# Minibinder variants against a viral dUTPase

The binder covered a largely hydrophobic surface of strands and adjoining loops, with charged residues at its margins, on the probable deoxyuridine 5'-triphosphate nucleotidohydrolase (dUTPase) of Sulfolobus islandicus rod-shaped virus 1. All structures and changes in binding described here were computed, not measured.

Target sequence: MILSDRDIKTYINSKKLVINPLSEDTIRENGVDLKIGNEIVRIKENMEKEVGDEFIIYPNEHVLLTTKEYIKLSNDIIAFCNLRSTFARKGLLIPPTIVDAGFEGQLTIELVGSSIPVKLKSGERFLHLIFARTLTPVEKPYNGKYQKQKGVTLAKED

Starting minibinder, 89 residues: SREARIIYLLRQLNSQGRMYLAFFQRNANSEDGHRRNVTRRSARKVTRLYQALYDETAQLMRENGLNTAELRRLMRELKGYIQQFRRFM

Predicted structure:
Amino acid sequence: MILSDRDIKTYINSKKLVINPLSEDTIRENGVDLKIGNEIVRIKENMEKEVGDEFIIYPNEHVLLTTKEYIKLSNDIIAFCNLRSTFARKGLLIPPTIVDAGFEGQLTIELVGSSIPVKLKSGERFLHLIFARTLTPVEKPYNGKYQKQKGVTLAKED
Amino acid sequence: SREARIIYLLRQLNSQGRMYLAFFQRNANSEDGHRRNVTRRSARKVTRLYQALYDETAQLMRENGLNTAELRRLMRELKGYIQQFRRFM
């Protein structure tokens, strides 16, 4: 089942969902909107972390971007990530991105550039999360290599 | 209502499935091996999760006697995306 704004508030109040910081514009009727963070990495041979308040994603670029929020999901929910329509209409693409049940950390979001340059400003809402509840909590909650990650996190080897 | 919540879920899943399919189609034959590998791993994960959500929704519909033409259409569309995702695994 999809969590409504009332369900989301219940989950937050019971600590089954943590979103930090939690702003007045975070909770939407059927999900939450997360904000652009302050770190980006452009995926190329010589990848370096860029820290700033604004970023331009150029055509043909593939980037990793943090959300501003640190989140924690209980073992009975997952999240589907979608770009807000403003950015999708500018031609940015997000690969299929799913937050596993039990994940805790700051999200690192992969974005594929548009045919035009697109400016991203830290603090803007860009990522819409829809929470789906499983009928029972998963027995093997996420405890993988990205658990409790902060900042832009590059792919890790097993 | 329960029906309205299921319709909303299915519409969201189908909208997401359209975007996922477009991503898979665009990147399955990319010259960038990273994009090809991400596509295969994502397709496997998305297929598994979509199949589980399909099965849970179908069960919820049966338990509540929900079988309207719109619900059947949305479930059929969702099954179609799942079948297409498997081509990219």

The binder's first helix ran from target Ile2 across the strand residues Ile130, Phe80 and Asn82 to the loop carrying Pro95 and Pro96. Its second helix lay over target Pro96, Ile98 and Ile78 and reached Leu135. Each trial made one change to the reference, meaning the best design up to that point.

## Trial 1: Arg35→Leu

Binder Arg35, in the second helix, only grazed target His62 and Val112. With leucine there, the design was predicted to bind far better and became the reference. Leu35 packed against target His62, as did binder Asp32, while some distant contacts rearranged. A compact, neutral side chain probably settled against the histidine ring more readily than a long, charged one.

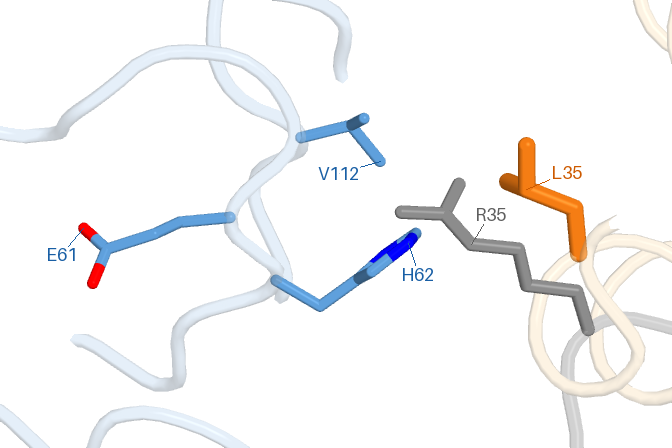
Arg35→Leu, with the old side chain in gray, the new one in orange, and target Glu61, His62 and Val112 in blue. Each close-up shows one of several predicted models, with close polar atoms joined by dashes; the text follows the consensus of the predictions, so the two can differ.

## Trial 2: Gln12→Asn

In the first helix, binder Gln12 rested against target Ile2. The asparagine variant was expected to be a weaker binder and was set aside. Asn12 still touched Ile2, but binder Leu9 no longer did. Shortening the side chain while keeping it polar may have left this hydrophobic patch less well filled.

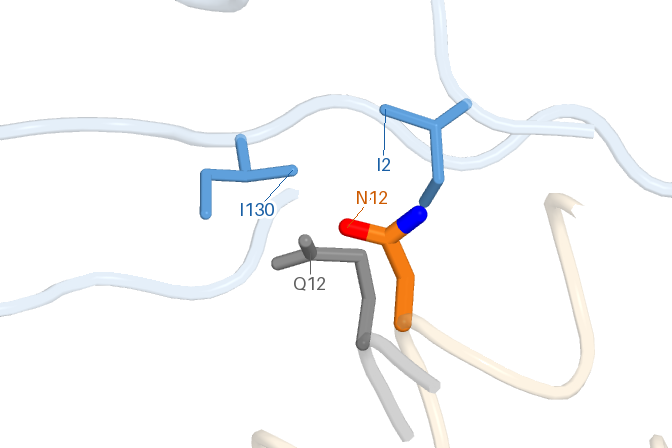
Gln12→Asn beside target Ile2 and Ile130.

## Trial 3: Val46→Trp

Binder Val46, in the second helix, made only glancing contact with target Pro96 and Ile98. The tryptophan variant was predicted to bind far worse, so valine stayed. The variant could not be placed reliably on the target, leaving its contacts unknown. The large indole ring plausibly needed more room than this site offered.

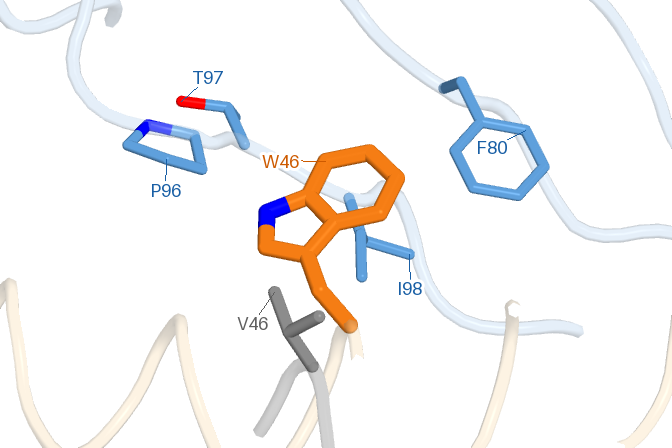
Val46→Trp with target Phe80, Pro96, Thr97 and Ile98.

## Trial 4: Arg5→His

Early in the first helix, binder Arg5 lay against target Met1 and formed a salt bridge with target Asp7. Histidine gave a design predicted to bind worse, and the reference stood. His5 kept the Met1 contact without the salt bridge, and binder Leu9 and Asp32 lost their packing on target Ile2 and His62, respectively. Being shorter and mostly uncharged, histidine was probably a poorer partner for the aspartate.

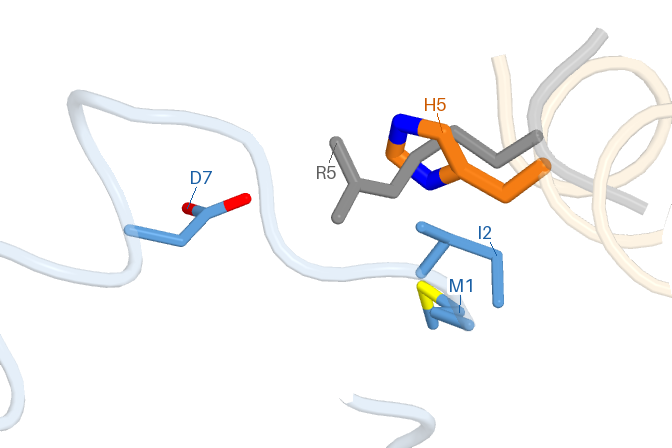
Arg5→His near target Met1, Ile2 and Asp7.

## Trial 5: Lys45→Leu

From the second helix, binder Lys45 made a hydrogen bond to the backbone of target Ile98 and a salt bridge with target Asp100. The leucine variant was expected to be a much weaker binder and was dropped. No dependable bound arrangement emerged. Leucine's side chain can form neither polar interaction, which was the likely cause.

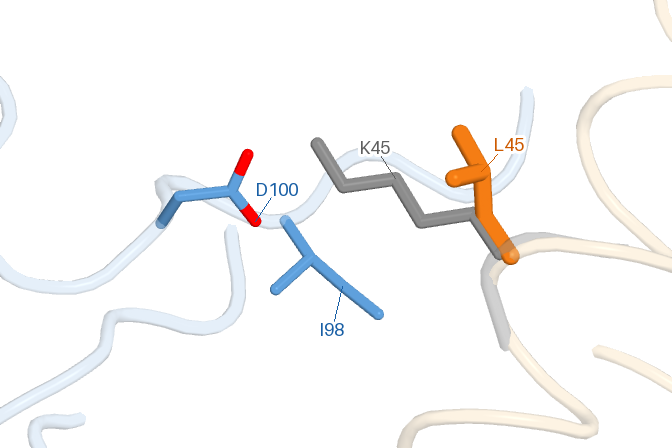
Lys45→Leu, with the variant laid onto the earlier design's pose beside target Ile98 and Asp100.

## Trial 6: Glu56→Ile

Further along the second helix, binder Glu56 packed against the target loop residues Thr134 and Leu135 and hydrogen-bonded to the Leu135 backbone. With isoleucine, the design was predicted to bind far worse and was not kept. Ile56 found no lasting contact, and the binder shifted. Among other rearrangements, binder Tyr8 gained a hydrogen bond to target His128, and binder Phe23 left target Pro95 and touched Val112. The glutamate's backbone bond may have helped hold the binder in register.

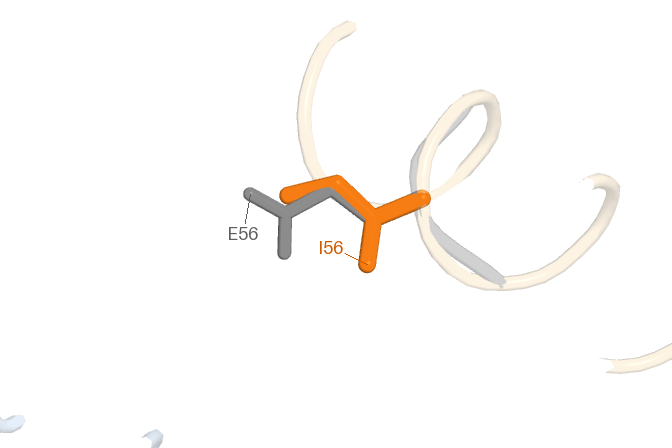
Glu56→Ile, with the old binder laid onto the new pose and no target residue near enough to be drawn.

## Trial 7: Lys45→Ile

This change put a branched hydrocarbon in place of binder Lys45, the partner of target Asp100 and the Ile98 backbone. The result was predicted to bind far worse, and lysine was retained. The variant's position on the target was too uncertain to read contacts from. Taken with the leucine variant, this suggested that the site needed lysine's charged amine more than added hydrophobic surface.

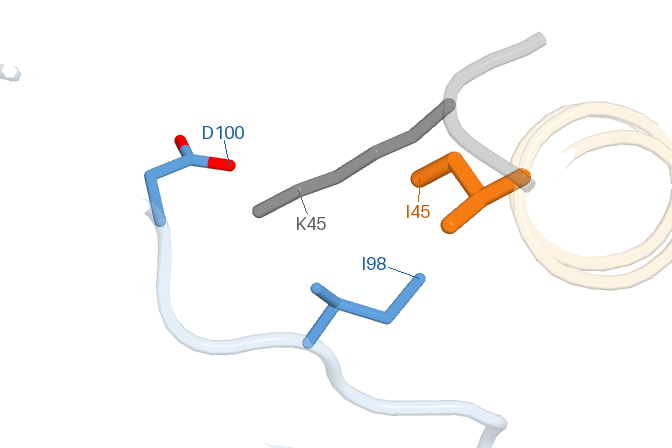
Lys45→Ile with target Ile98 and Asp100.

## Trial 8: Leu60→Phe

Binder Leu60, late in the second helix, leaned on target Leu135. Phenylalanine was expected to make a far weaker binder, so the reference was unchanged. Phe60 still touched Leu135. Elsewhere, binder His34 gained a hydrogen bond to target Glu110, and binder Asp32 lost its packing on target His62. These contacts did not explain so large a decline, although the rigid ring may have been hard to accommodate.

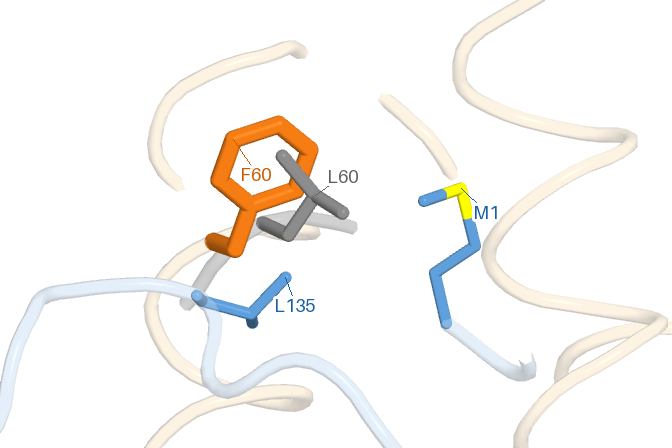
Leu60→Phe next to target Met1 and Leu135.

## Trial 9: Tyr20→Glu

Binder Tyr20, in the first helix, sat against target Phe80 and Pro96. The glutamate variant was predicted to bind much worse and was discarded. Glu20 reached only Pro96. Binder Phe23 lost target Leu93, and binder Asp32 and Leu35 lost target His62, although binder Ser42 and Tyr50 gained contacts. Trading an aromatic ring for a charge was probably costly on this nonpolar surface.

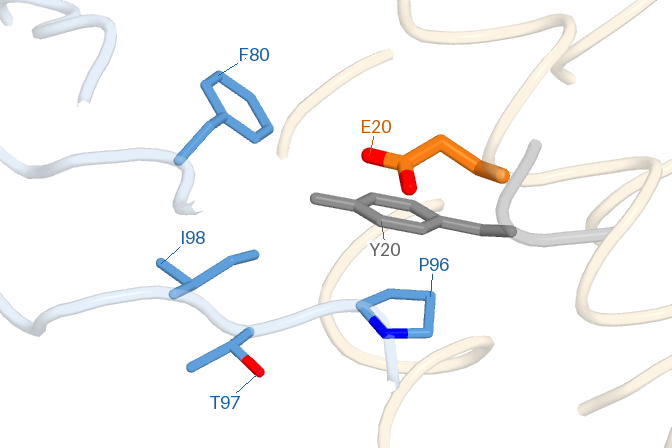
Tyr20→Glu among target Phe80, Pro96, Thr97 and Ile98.

## Trial 10: Leu49→Val

Midway along the second helix, binder Leu49 contacted the target strand residues Ile78, Phe80 and Ile98. With valine, the design was predicted to bind better, and it became the reference, carrying Leu35 as well. Val49 kept Phe80 and Ile98. Binder Ser42 gained a hydrogen bond to the target Pro96 backbone and binder His34 reached target Ile43, while binder Phe23 lost target Leu93. The smaller hydrophobic side chain may have let the helix seat more comfortably.

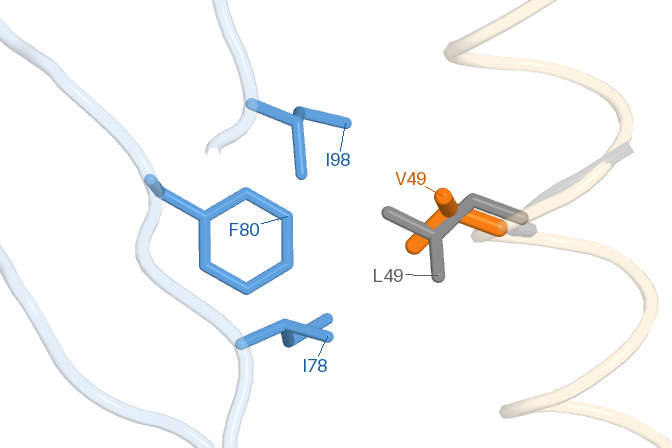
Leu49→Val with target Ile78, Phe80 and Ile98.

## Trial 11: Tyr20→Lys

In the new reference, binder Tyr20 packed against target Pro96. A far weaker binder was expected from the change to lysine, and tyrosine stayed. Lys20 still met Pro96, but binder Leu35 lost target His62. Since both charges fared badly here, the likely preference was for a neutral ring against the proline.

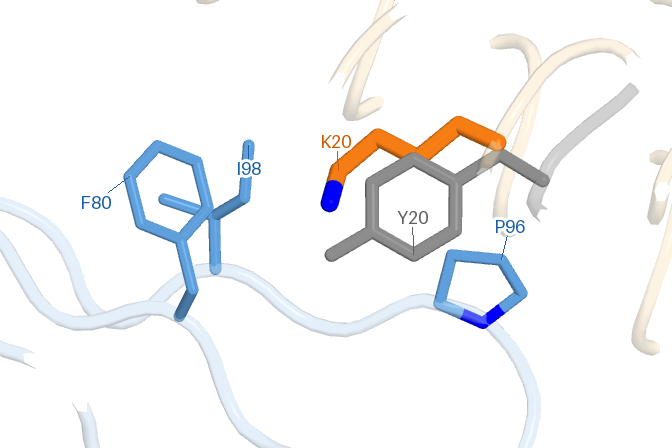
Tyr20→Lys beside target Phe80, Pro96 and Ile98.

## Trial 12: Glu56→Leu

Binder Glu56 lay against target Leu135 and hydrogen-bonded to its backbone. The leucine variant was predicted to bind far worse and was not carried forward. Leu56 merely brushed target Ile78 and Ala132, and the binder moved, reshuffling its contacts with target Met1, Ile2 and Asn30. As with isoleucine, removing the hydrogen-bonding group seemed to release an anchor.

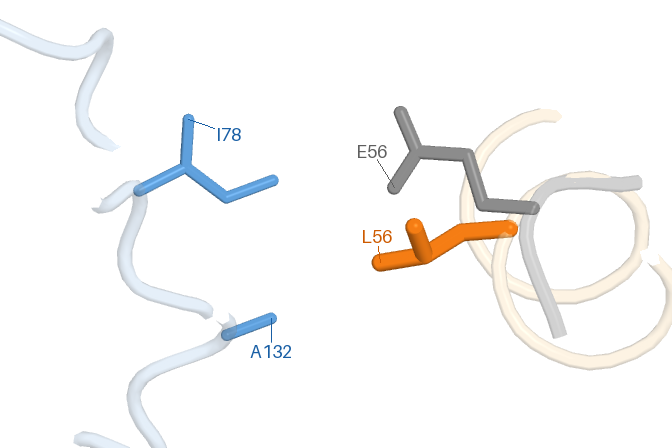
Glu56→Leu, with the old binder laid onto the new pose near target Ile78 and Ala132.

## Trial 13: Phe23→Ile

Binder Phe23, in the first helix, covered target Pro95 and Pro96. Isoleucine was expected to give a weaker binder, and phenylalanine was kept. Ile23 touched target Leu93 and Pro96 but not Pro95, while binder Gln16 gained a hydrogen bond to target Asn82. A flat aromatic face probably spanned the adjacent prolines better than a branched chain could.

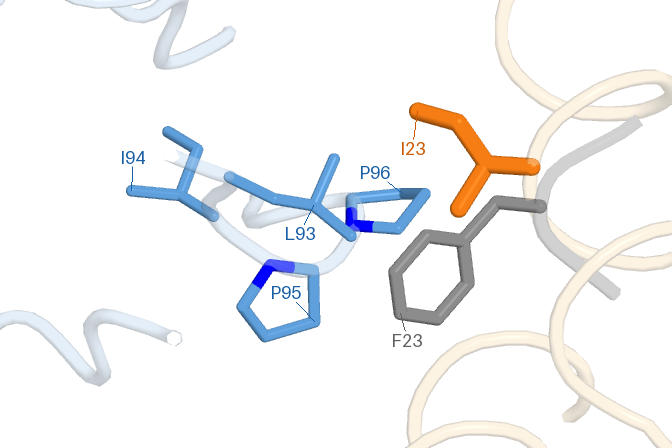
Phe23→Ile with target Leu93, Ile94, Pro95 and Pro96.

## Trial 14: Gln12→Phe

By this point, binder Gln12 only skimmed target Ile2 and Ile130. The phenylalanine variant was predicted to bind better and became the reference, retaining Leu35 and Val49. Phe12 packed against target Ile2, Phe80 and Ile130, while binder Gln16 gave up Phe80 and hydrogen-bonded to target Asn82. The ring appeared to fill a hydrophobic space that glutamine and asparagine had left partly open.

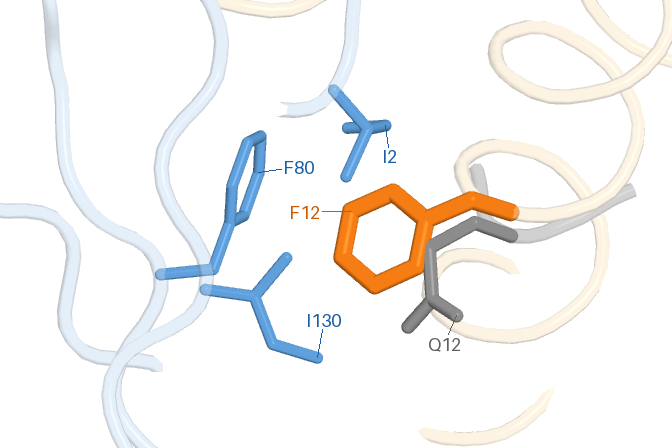
Gln12→Phe among target Ile2, Phe80 and Ile130.

## Trial 15: His34→Asn

Near the start of the second helix, binder His34 touched target Ile43 and His62. With asparagine, the design was predicted to bind about as well, and the reference stayed. Asn34 kept only His62, suggesting that the Ile43 contact contributed little.

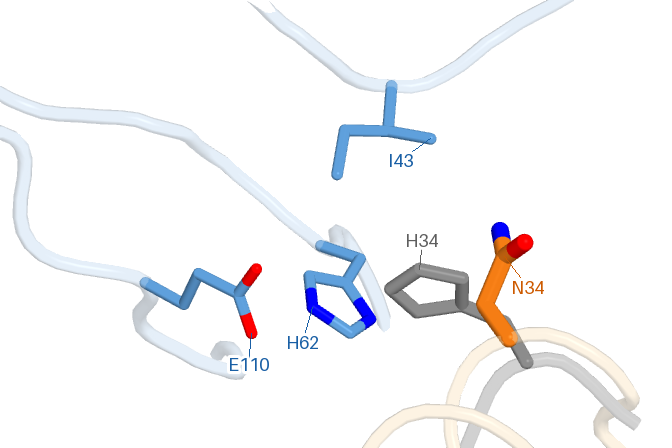
His34→Asn near target Ile43, His62 and Glu110.

## Trial 16: Arg41→Lys

Binder Arg41, in the second helix, formed a salt bridge with target Glu110. The lysine variant was expected to be a comparable binder, and arginine remained. Lys41 had no consistent contact with the target. The bridge may have been worth little, as is common for charge pairs that compete with water.

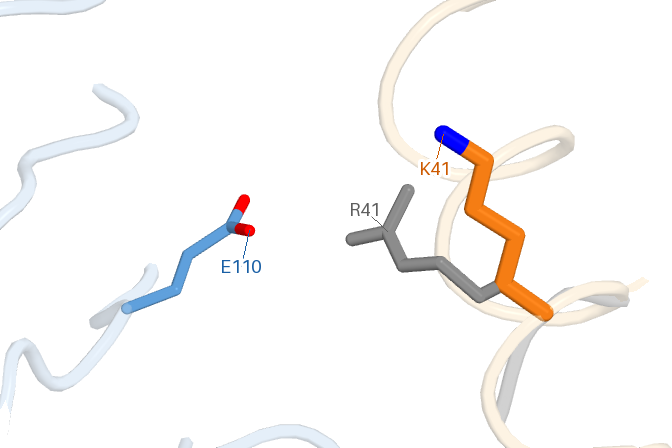
Arg41→Lys with target Glu110.

## Trial 17: Leu60→Glu

Binder Leu60 still rested on target Leu135. Glutamate left predicted binding essentially unchanged, and the reference was retained. Glu60 made no persistent target contact. Packing here therefore seemed dispensable, and the earlier phenylalanine result more likely reflected unwelcome bulk.

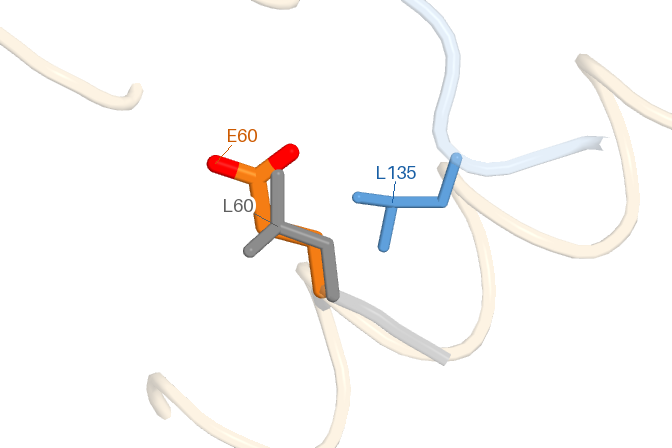
Leu60→Glu beside target Leu135.

## The final design and what the target wants

The best design was that of trial 14, which combined Arg35→Leu, Leu49→Val and Gln12→Phe. It was predicted to bind far better than the start, and its interface was modelled with confidence.

Final sequence: SREARIIYLLRFLNSQGRMYLAFFQRNANSEDGHLRNVTRRSARKVTRVYQALYDETAQLMRENGLNTAELRRLMRELKGYIQQFRRFM

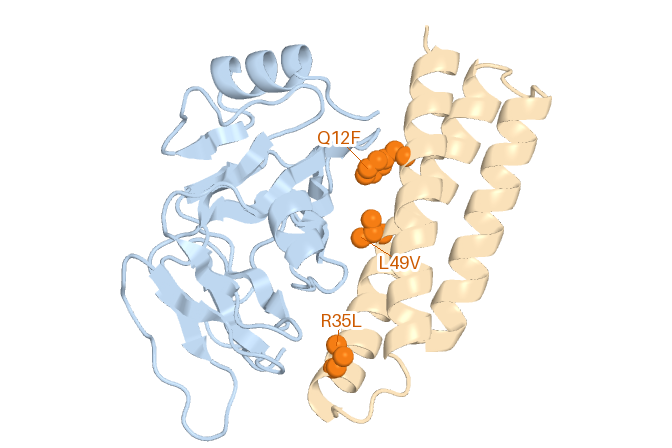
The whole final complex, with the target in pale blue, the binder in pale orange and the side chains that differ from the start as orange spheres.

On the binder's first helix, the predictions favored aromatic side chains: Phe12 against target Ile2, Phe80 and Ile130, and Tyr20 and Phe23 on the target's proline loop. On the second helix they favored compact hydrophobic residues, with Leu35 against target His62, Val49 against target Ile98, and valine over tryptophan at position 46.

They also favored keeping particular charged residues around this core. Binder Lys45, paired with target Asp100 and the Ile98 backbone, and binder Glu56, bonded to the target Leu135 backbone, appeared most important. Arginine was also preferred to histidine at binder position 5. By contrast, the binder tolerated asparagine at 34, lysine at 41 and glutamate at 60, despite the contacts lost.

The binder changes to avoid, by these predictions, were hydrophobic replacements at 45 and 56, a charge of either sign at 20, bulky rings at 46 and 60, and smaller side chains at 12 and 23.